Mutating a minibinder against a Vulcanisaeta inositol monophosphatase family protein

The target is an inositol monophosphatase family protein from Vulcanisaeta, possibly a single domain of it.

Target sequence: MVSIYVEPDANEKLLLGLREIYGRFGRFKIRSLGSASLEMVMASLGRFLAFMDLRSRLRIFDIAGAYVIARAMGIGVYTLGGGDLGGELVSSDRRFSVIVSRRRDFAGEFLRLIGS

Starting 75-residue, three-helix minibinder: SRRFRRLFVRGLLRILESGDPKSTVRDALDVVKQYREILPEEEDDDDEDDEEEEEEDKEILAFQIIAAEEVLAQL

Here is the predicted structure of the unmutated complex.
Amino acid sequence: MVSIYVEPDANEKLLLGLREIYGRFGRFKIRSLGSASLEMVMASLGRFLAFMDLRSRLRIFDIAGAYVIARAMGIGVYTLGGGDLGGELVSSDRRFSVIVSRRRDFAGEFLRLIGS
Amino acid sequence: SRRFRRLFVRGLLRILESGDPKSTVRDALDVVKQYREILPEEEDDDDEDDEEEEEEDKEILAFQIIAAEEVLAQL
């Protein structure tokens, strides 16, 4: 299961990246539940293969609790640039995107696919 | 408010210094609950923008509580 926060104006690269990666890490279904914090935790627990919000509209406040939980569990929380979100949470009012997955190879491959 | 959000984020990030995952999640839950309780939801006659923003923030904090409780149930 992959959870994606998606709106009708979804990024075309997101859709193409999903098509390209499908099957490489198993077959998965897509859901959109509308709660970034809850979905991040589901990805951290391994109930979802990944959670993604690629709108670049998230605030630190929206997800800080889920981020602390993921870090406590040793789960990577990645930005679109591929870096860890950690340093940005303390000092930034920036809006951002995230990918959360227990599978670092999945997150890395997907980021490569949508970054090109 | 912007200051409230900054204090909340800073409070949560200090918890990352603990080494035990279960204690970290429990501490994070307590912080989120504390800040949700002090969120000024009863100052609805001061500023109409603040009322809508505070209700959205309260919902965001509620989801973070649910997330933390789900993790604690698994640990």

The site comprises two helical stretches of the target, S37 to L45 and I60 to M73, and loop residues including S35, R47, R59 and D93. All structures and binding outcomes here are computed, not measured. Each candidate is compared with the parent sequence, the best design so far. Residues belong to the binder unless marked as the target's.

The first candidate is L12R/D57M. L12 packs against target A64, while D57 touches target F61 and forms a salt bridge with target R59. The predicted affinity trails the parent's by far, and no reliable pose emerges. Burying a charge at position 12 may be costly, though the acid at 57 is also lost.

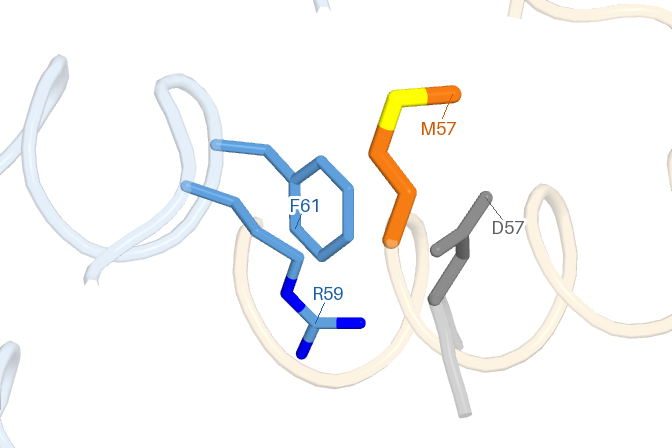
D57M beside target R59 and F61, with the old side chain gray, the new one orange and target residues blue. Each close-up shows one of several predicted models, with close polar atoms joined by dashes; the description keeps to bonds found in a majority of the models.

In R6E/L12V/L16Y, R6 has no lasting contact, L12 meets target A64, and L16 meets target V68 and R71. Relative to the parent, this is predicted to be a better binder. V12 touches target A64 and V68, while E6 and Y16 make no stable contact. V9 gains target V90, E17 pairs with target R71, and D57 loses its salt bridge. Valine may fit more comfortably, but its effect is not isolated. All three mutations carry forward.

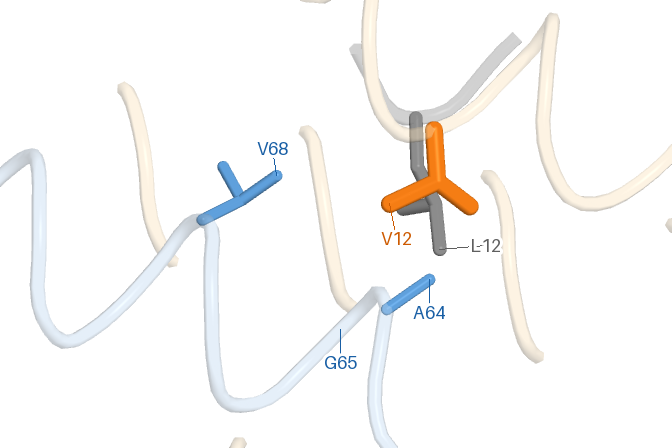
L12V with target A64, G65 and V68.

F4L/I60L/A68V changes I60, which rests on target F61 and D62, and F4 and A68, which graze target F61 and I69 respectively. The modelled grip loosens sharply, leaving no dependable pose. All three stay hydrophobic, suggesting a problem of shape.

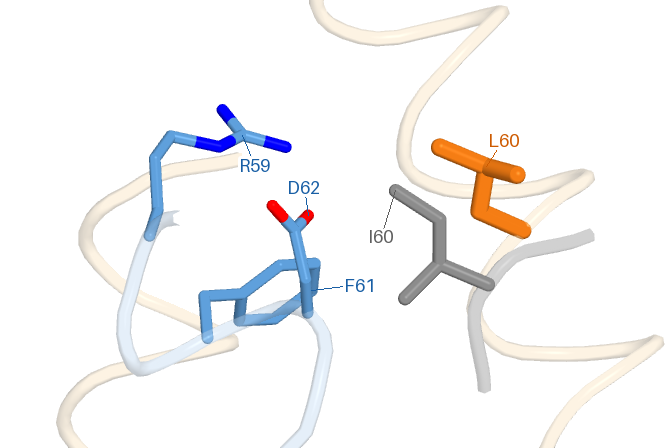
I60L overlaid on the parent's pose, with target R59, F61 and D62.

R5H/F8V alters two helix 1 residues lying against target F61, with R5 also near the like charge of target R59. The takeaway is that predicted binding deteriorates greatly. The model cannot place the binder with confidence. Any relief from repulsion may be outweighed by thinner cover around the target's ring.

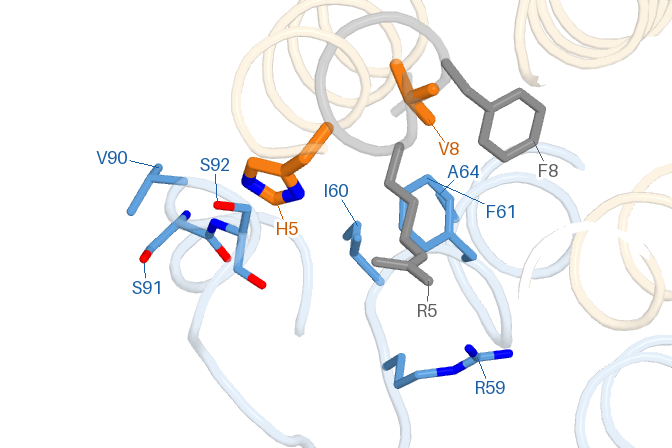
R5H/F8V near target R59, F61 and A64.

In V12A/I38E/D57E, V12 contacts target A64 and V68, D57 contacts target F61, and I38 has no regular partner. Put simply, this binder is expected to stick far less tightly, and its pose is uncertain. Alanine may leave a gap, or glutamate at 38 may disturb the binder's fold.

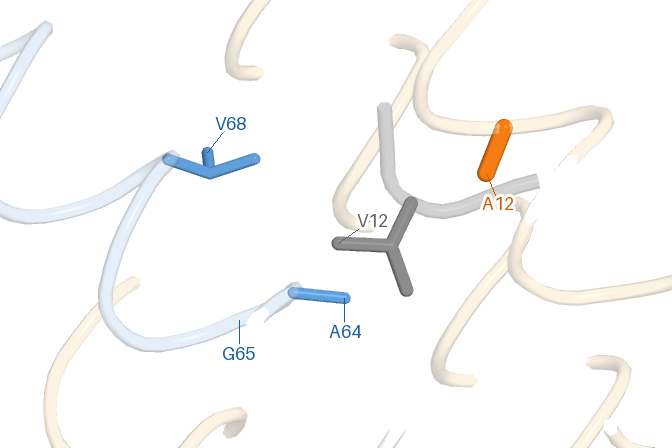
V12A with target A64, G65 and V68.

Next is D30R/F63E/I66H. D30 makes no persistent contact, F63 lies on target S35, and I66 brushes target L38. The predicted affinity exceeds the parent's. The new side chains keep much the same contacts, while E70 gains target L38 and M42, and V9 loses target V90. Polar residues may suit this edge of the site, though no single mutation can be credited. This becomes the parent sequence.

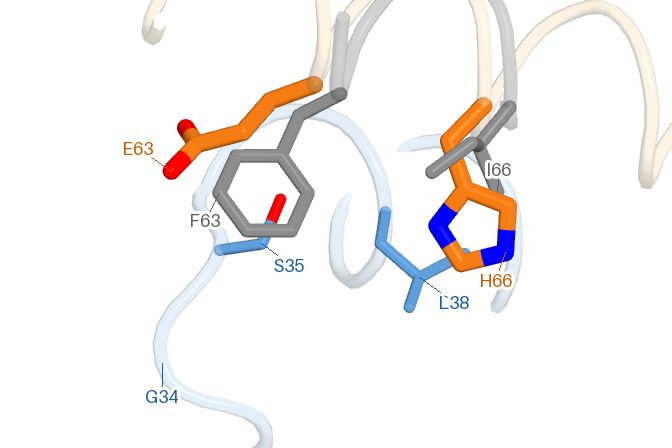
F63E/I66H beside target G34, S35 and L38.

I15Y/E17R/I60L replaces I15 on target V68, I60 on target F61 and D62, and E17, which pairs with target R71 and hydrogen-bonds to the backbone of target A72. This is predicted to be a much poorer binder, with no convincing pose. Charge reversal opposite arginine is a plausible cause, and I60L appears in a second large loss.

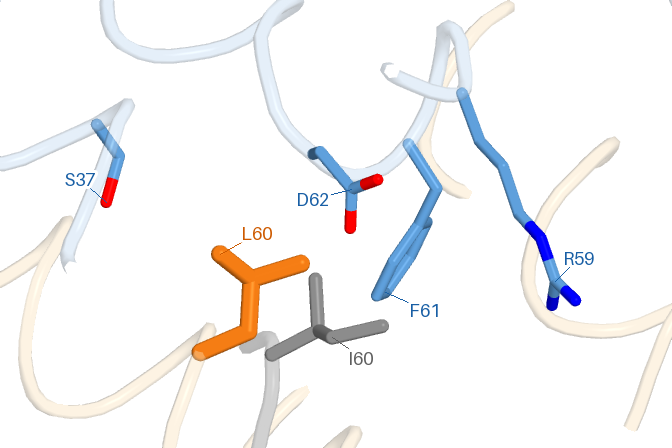
I60L with target S37, R59, F61 and D62.

In F8V/A67I/A68F, F8 lies against target F61, A67 sits on target S37 and V41, and A68 skims target I69. The computed grip loosens greatly. V8 hardly reaches target F61, I67 trades target V41 for L38, and F68 meets target G65 and I69. E63 gains a hydrogen bond to target S35, but Q64 loses its bond to the backbone of target G65, and P21 leaves target A72. The added bulk may wedge helix 3 out of position.

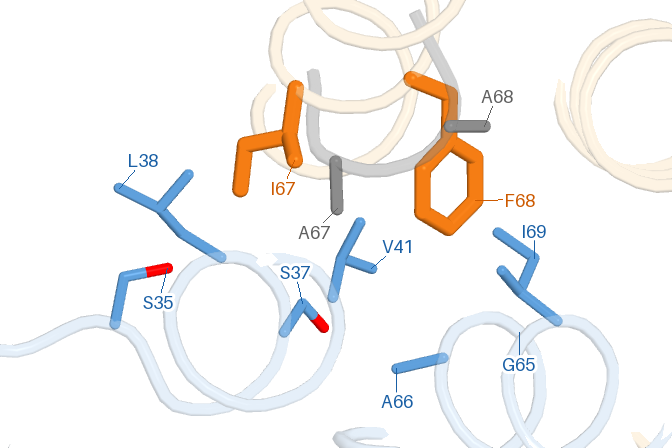
A67I/A68F near target S37, L38, V41, G65 and I69.

E6V/V71I changes E6, in faint contact with target S92, and V71, nestled among target V41, L45 and I69. Here predicted binding deteriorates badly, and no pose is trustworthy. The pocket may lack room for another carbon, although E6V could contribute.

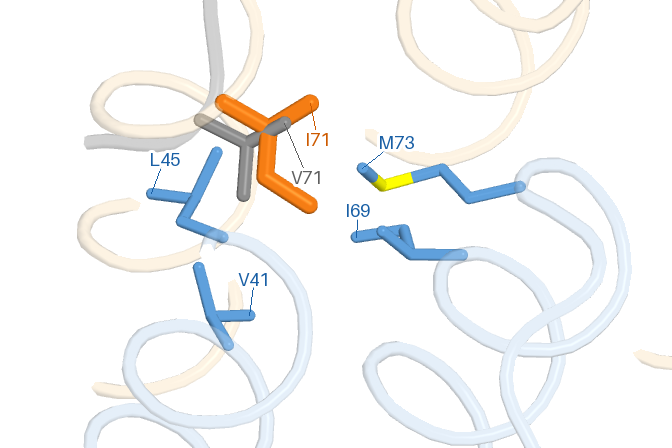
V71I among target V41, L45, I69 and M73.

V25T/A28V falls in helix 2, where V25 packs against target I69 and A28 only just reaches it. Put simply, this candidate is predicted to stick more tightly. T25 keeps its contact, and V28 spans target G65, V68 and I69. P21 and V71 both gain target M73, while V12 loses target V68. Valine plausibly fills space that alanine left empty, though T25 may share the credit. Both mutations carry forward.

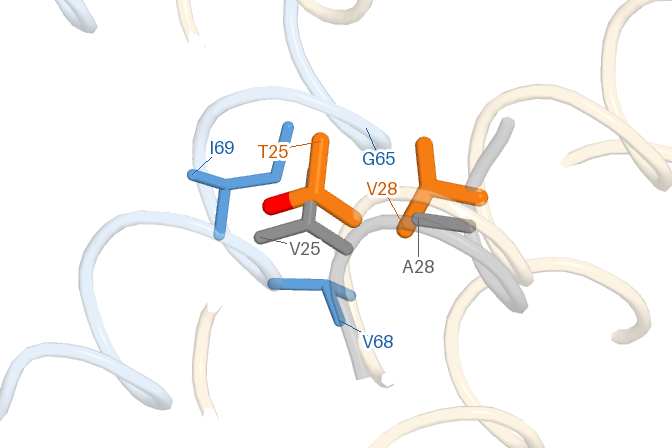
V25T/A28V against target G65, V68 and I69.

In L13M/I15L/Q64E, L13 touches target Y67, I15 touches target V68, and Q64 hydrogen-bonds to the backbone of target F61, D62 and G65. The expected affinity falls far below the parent's, without a credible pose. Glutamate lacks glutamine's donor group and would bring charge into a packed site, making it the likeliest cause of the three.

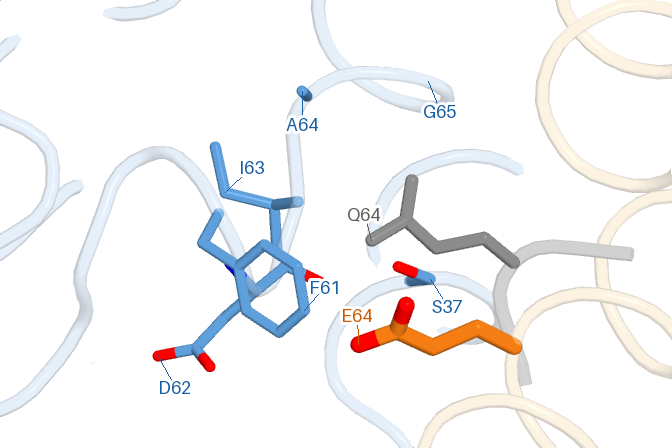
Q64E overlaid on the parent's pose, with target S37 and F61 through G65.

R2S/F8L/E63Q involves R2's salt bridge to target D93, F8's packing on target F61 and E63's contact with target S35. The prediction is a roughly equivalent binder. S2 scarcely reaches target D93, L8 and Q63 keep their partners, and V12 regains target V68. The salt bridge seems dispensable, and leucine appears large enough at 8. The parent stays.

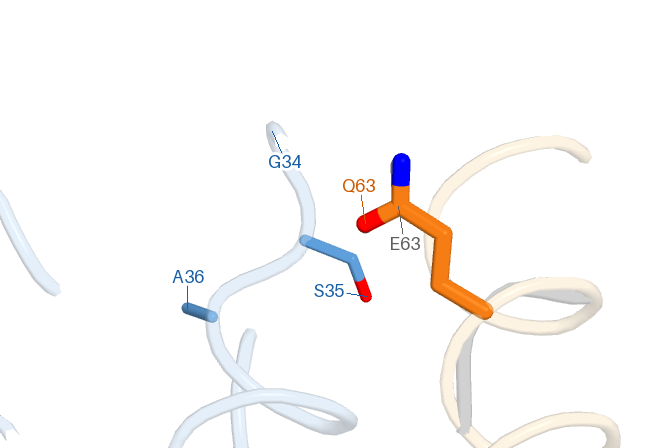
E63Q beside target G34, S35 and A36.

G19W/L61M/L75F changes L61, packed on target F61, and two loop residues in light contact: G19 with target A72, and L75 with target L45 and M73. The predicted grip loosens drastically, with no settled pose. Tryptophan may not suit a glycine turn, but the contacts do not identify a cause.

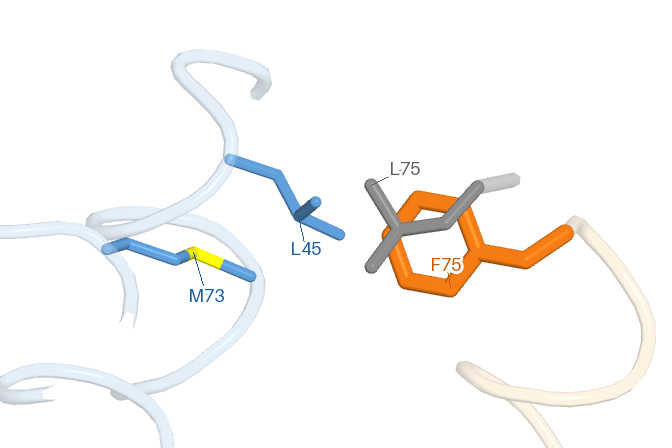
L75F overlaid on the parent's pose, with target L45 and M73.

In D57W/Q64N/H66Q, D57 rests on target F61, Q64 makes its backbone hydrogen bonds, and H66 grazes target L38. Modelled binding deteriorates steeply. W57 and Q66 keep similar contacts, but N64 only brushes its neighbours. I60 loses target D62 and L61 loses target F61, while E56 pairs with target R59 and Q74 bonds to the backbone of target L45. Asparagine is probably too short to replace glutamine.

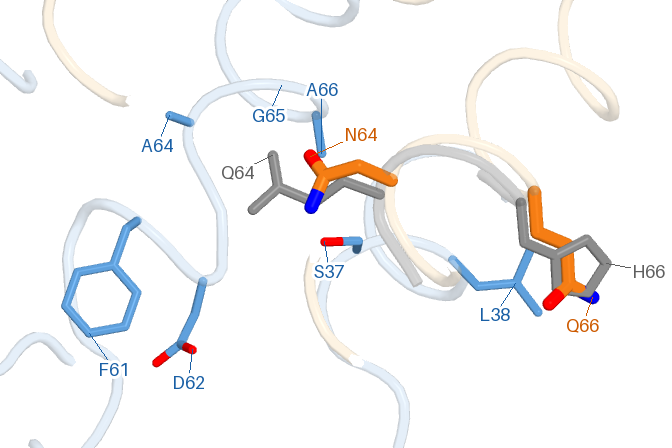
Q64N/H66Q near target S37, L38, F61, D62 and G65.

E41R/E70V alters E41, a loop residue without steady contact, and E70, which lies on target L38. Put simply, this binder is expected to stick about as before. R41 finds no partner, V70 keeps target L38, and H66 now packs there too. Position 70 apparently needs no charge. The parent is retained.

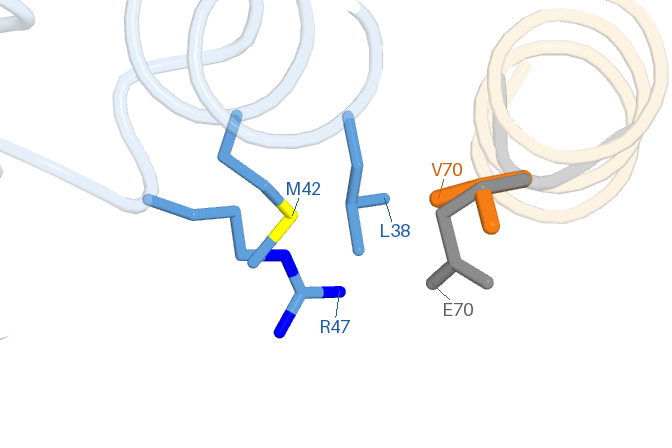
E70V with target L38, M42 and R47.

R5W/F8H/L61K replaces three residues surrounding target F61, with R5 again close to target R59. The predicted affinity trails the parent's by a wide margin, and the pose is unresolved. Histidine and lysine probably make the ring's hydrophobic enclosure too polar.

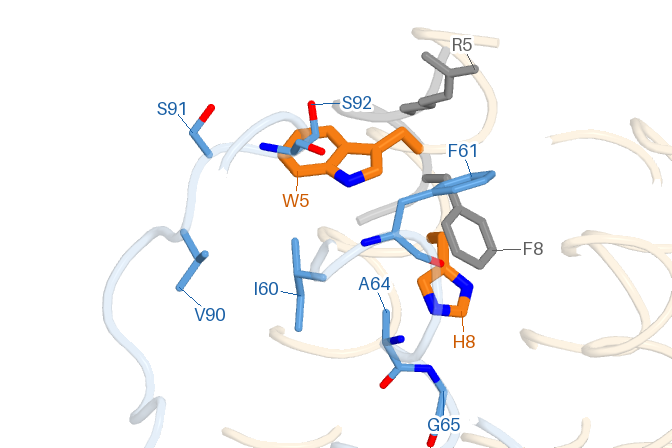
R5W/F8H overlaid on the parent's pose, near target I60, F61 and A64.

The best design carries R6E/L12V/L16Y/V25T/A28V/D30R/F63E/I66H. It is predicted to bind far better than the start, with a confidently modelled interface.

Final sequence: SRRFRELFVRGVLRIYESGDPKSTTRDVLRVVKQYREILPEEEDDDDEDDEEEEEEDKEILAEQIHAAEEVLAQL

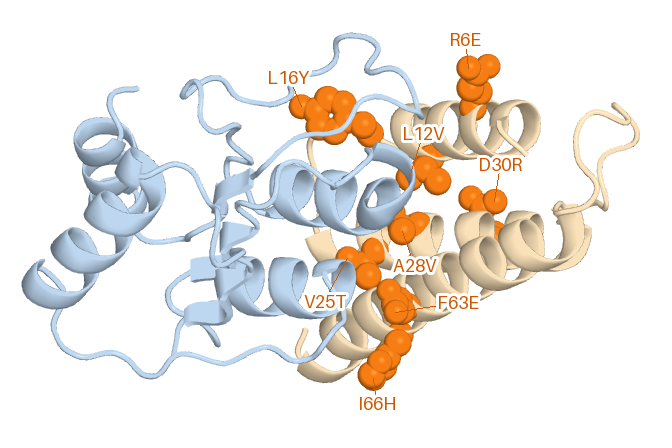
The final complex, with the target pale blue, the binder pale orange and side chains that differ from the start as orange spheres.

Since every candidate combines mutations, preferences at single positions are inferences. The predictions favor enclosing target F61 with F4, R5, V9, I60, L61 and a sizeable hydrophobe at 8, either phenylalanine or leucine. They favor glutamine at 64, whose length and amide suit the backbone of target F61, D62 and G65.

Along the target helix from A64 to M73, they favor closely fitted side chains: V12, L13, I15, T25 and V28. Alanines at 67 and 68 and valine at 71 keep helix 3 close to target V41 and I69. The edges are more forgiving, accepting glutamate or glutamine at 63, glutamate or valine at 70, and serine at 2.

The changes to avoid are those that accompany large predicted losses: charge at 12, 61 or 64, a small or polar residue at 8, a shorter amide at 64, extra bulk at 67, 68 or 71, and even the conservative I60L.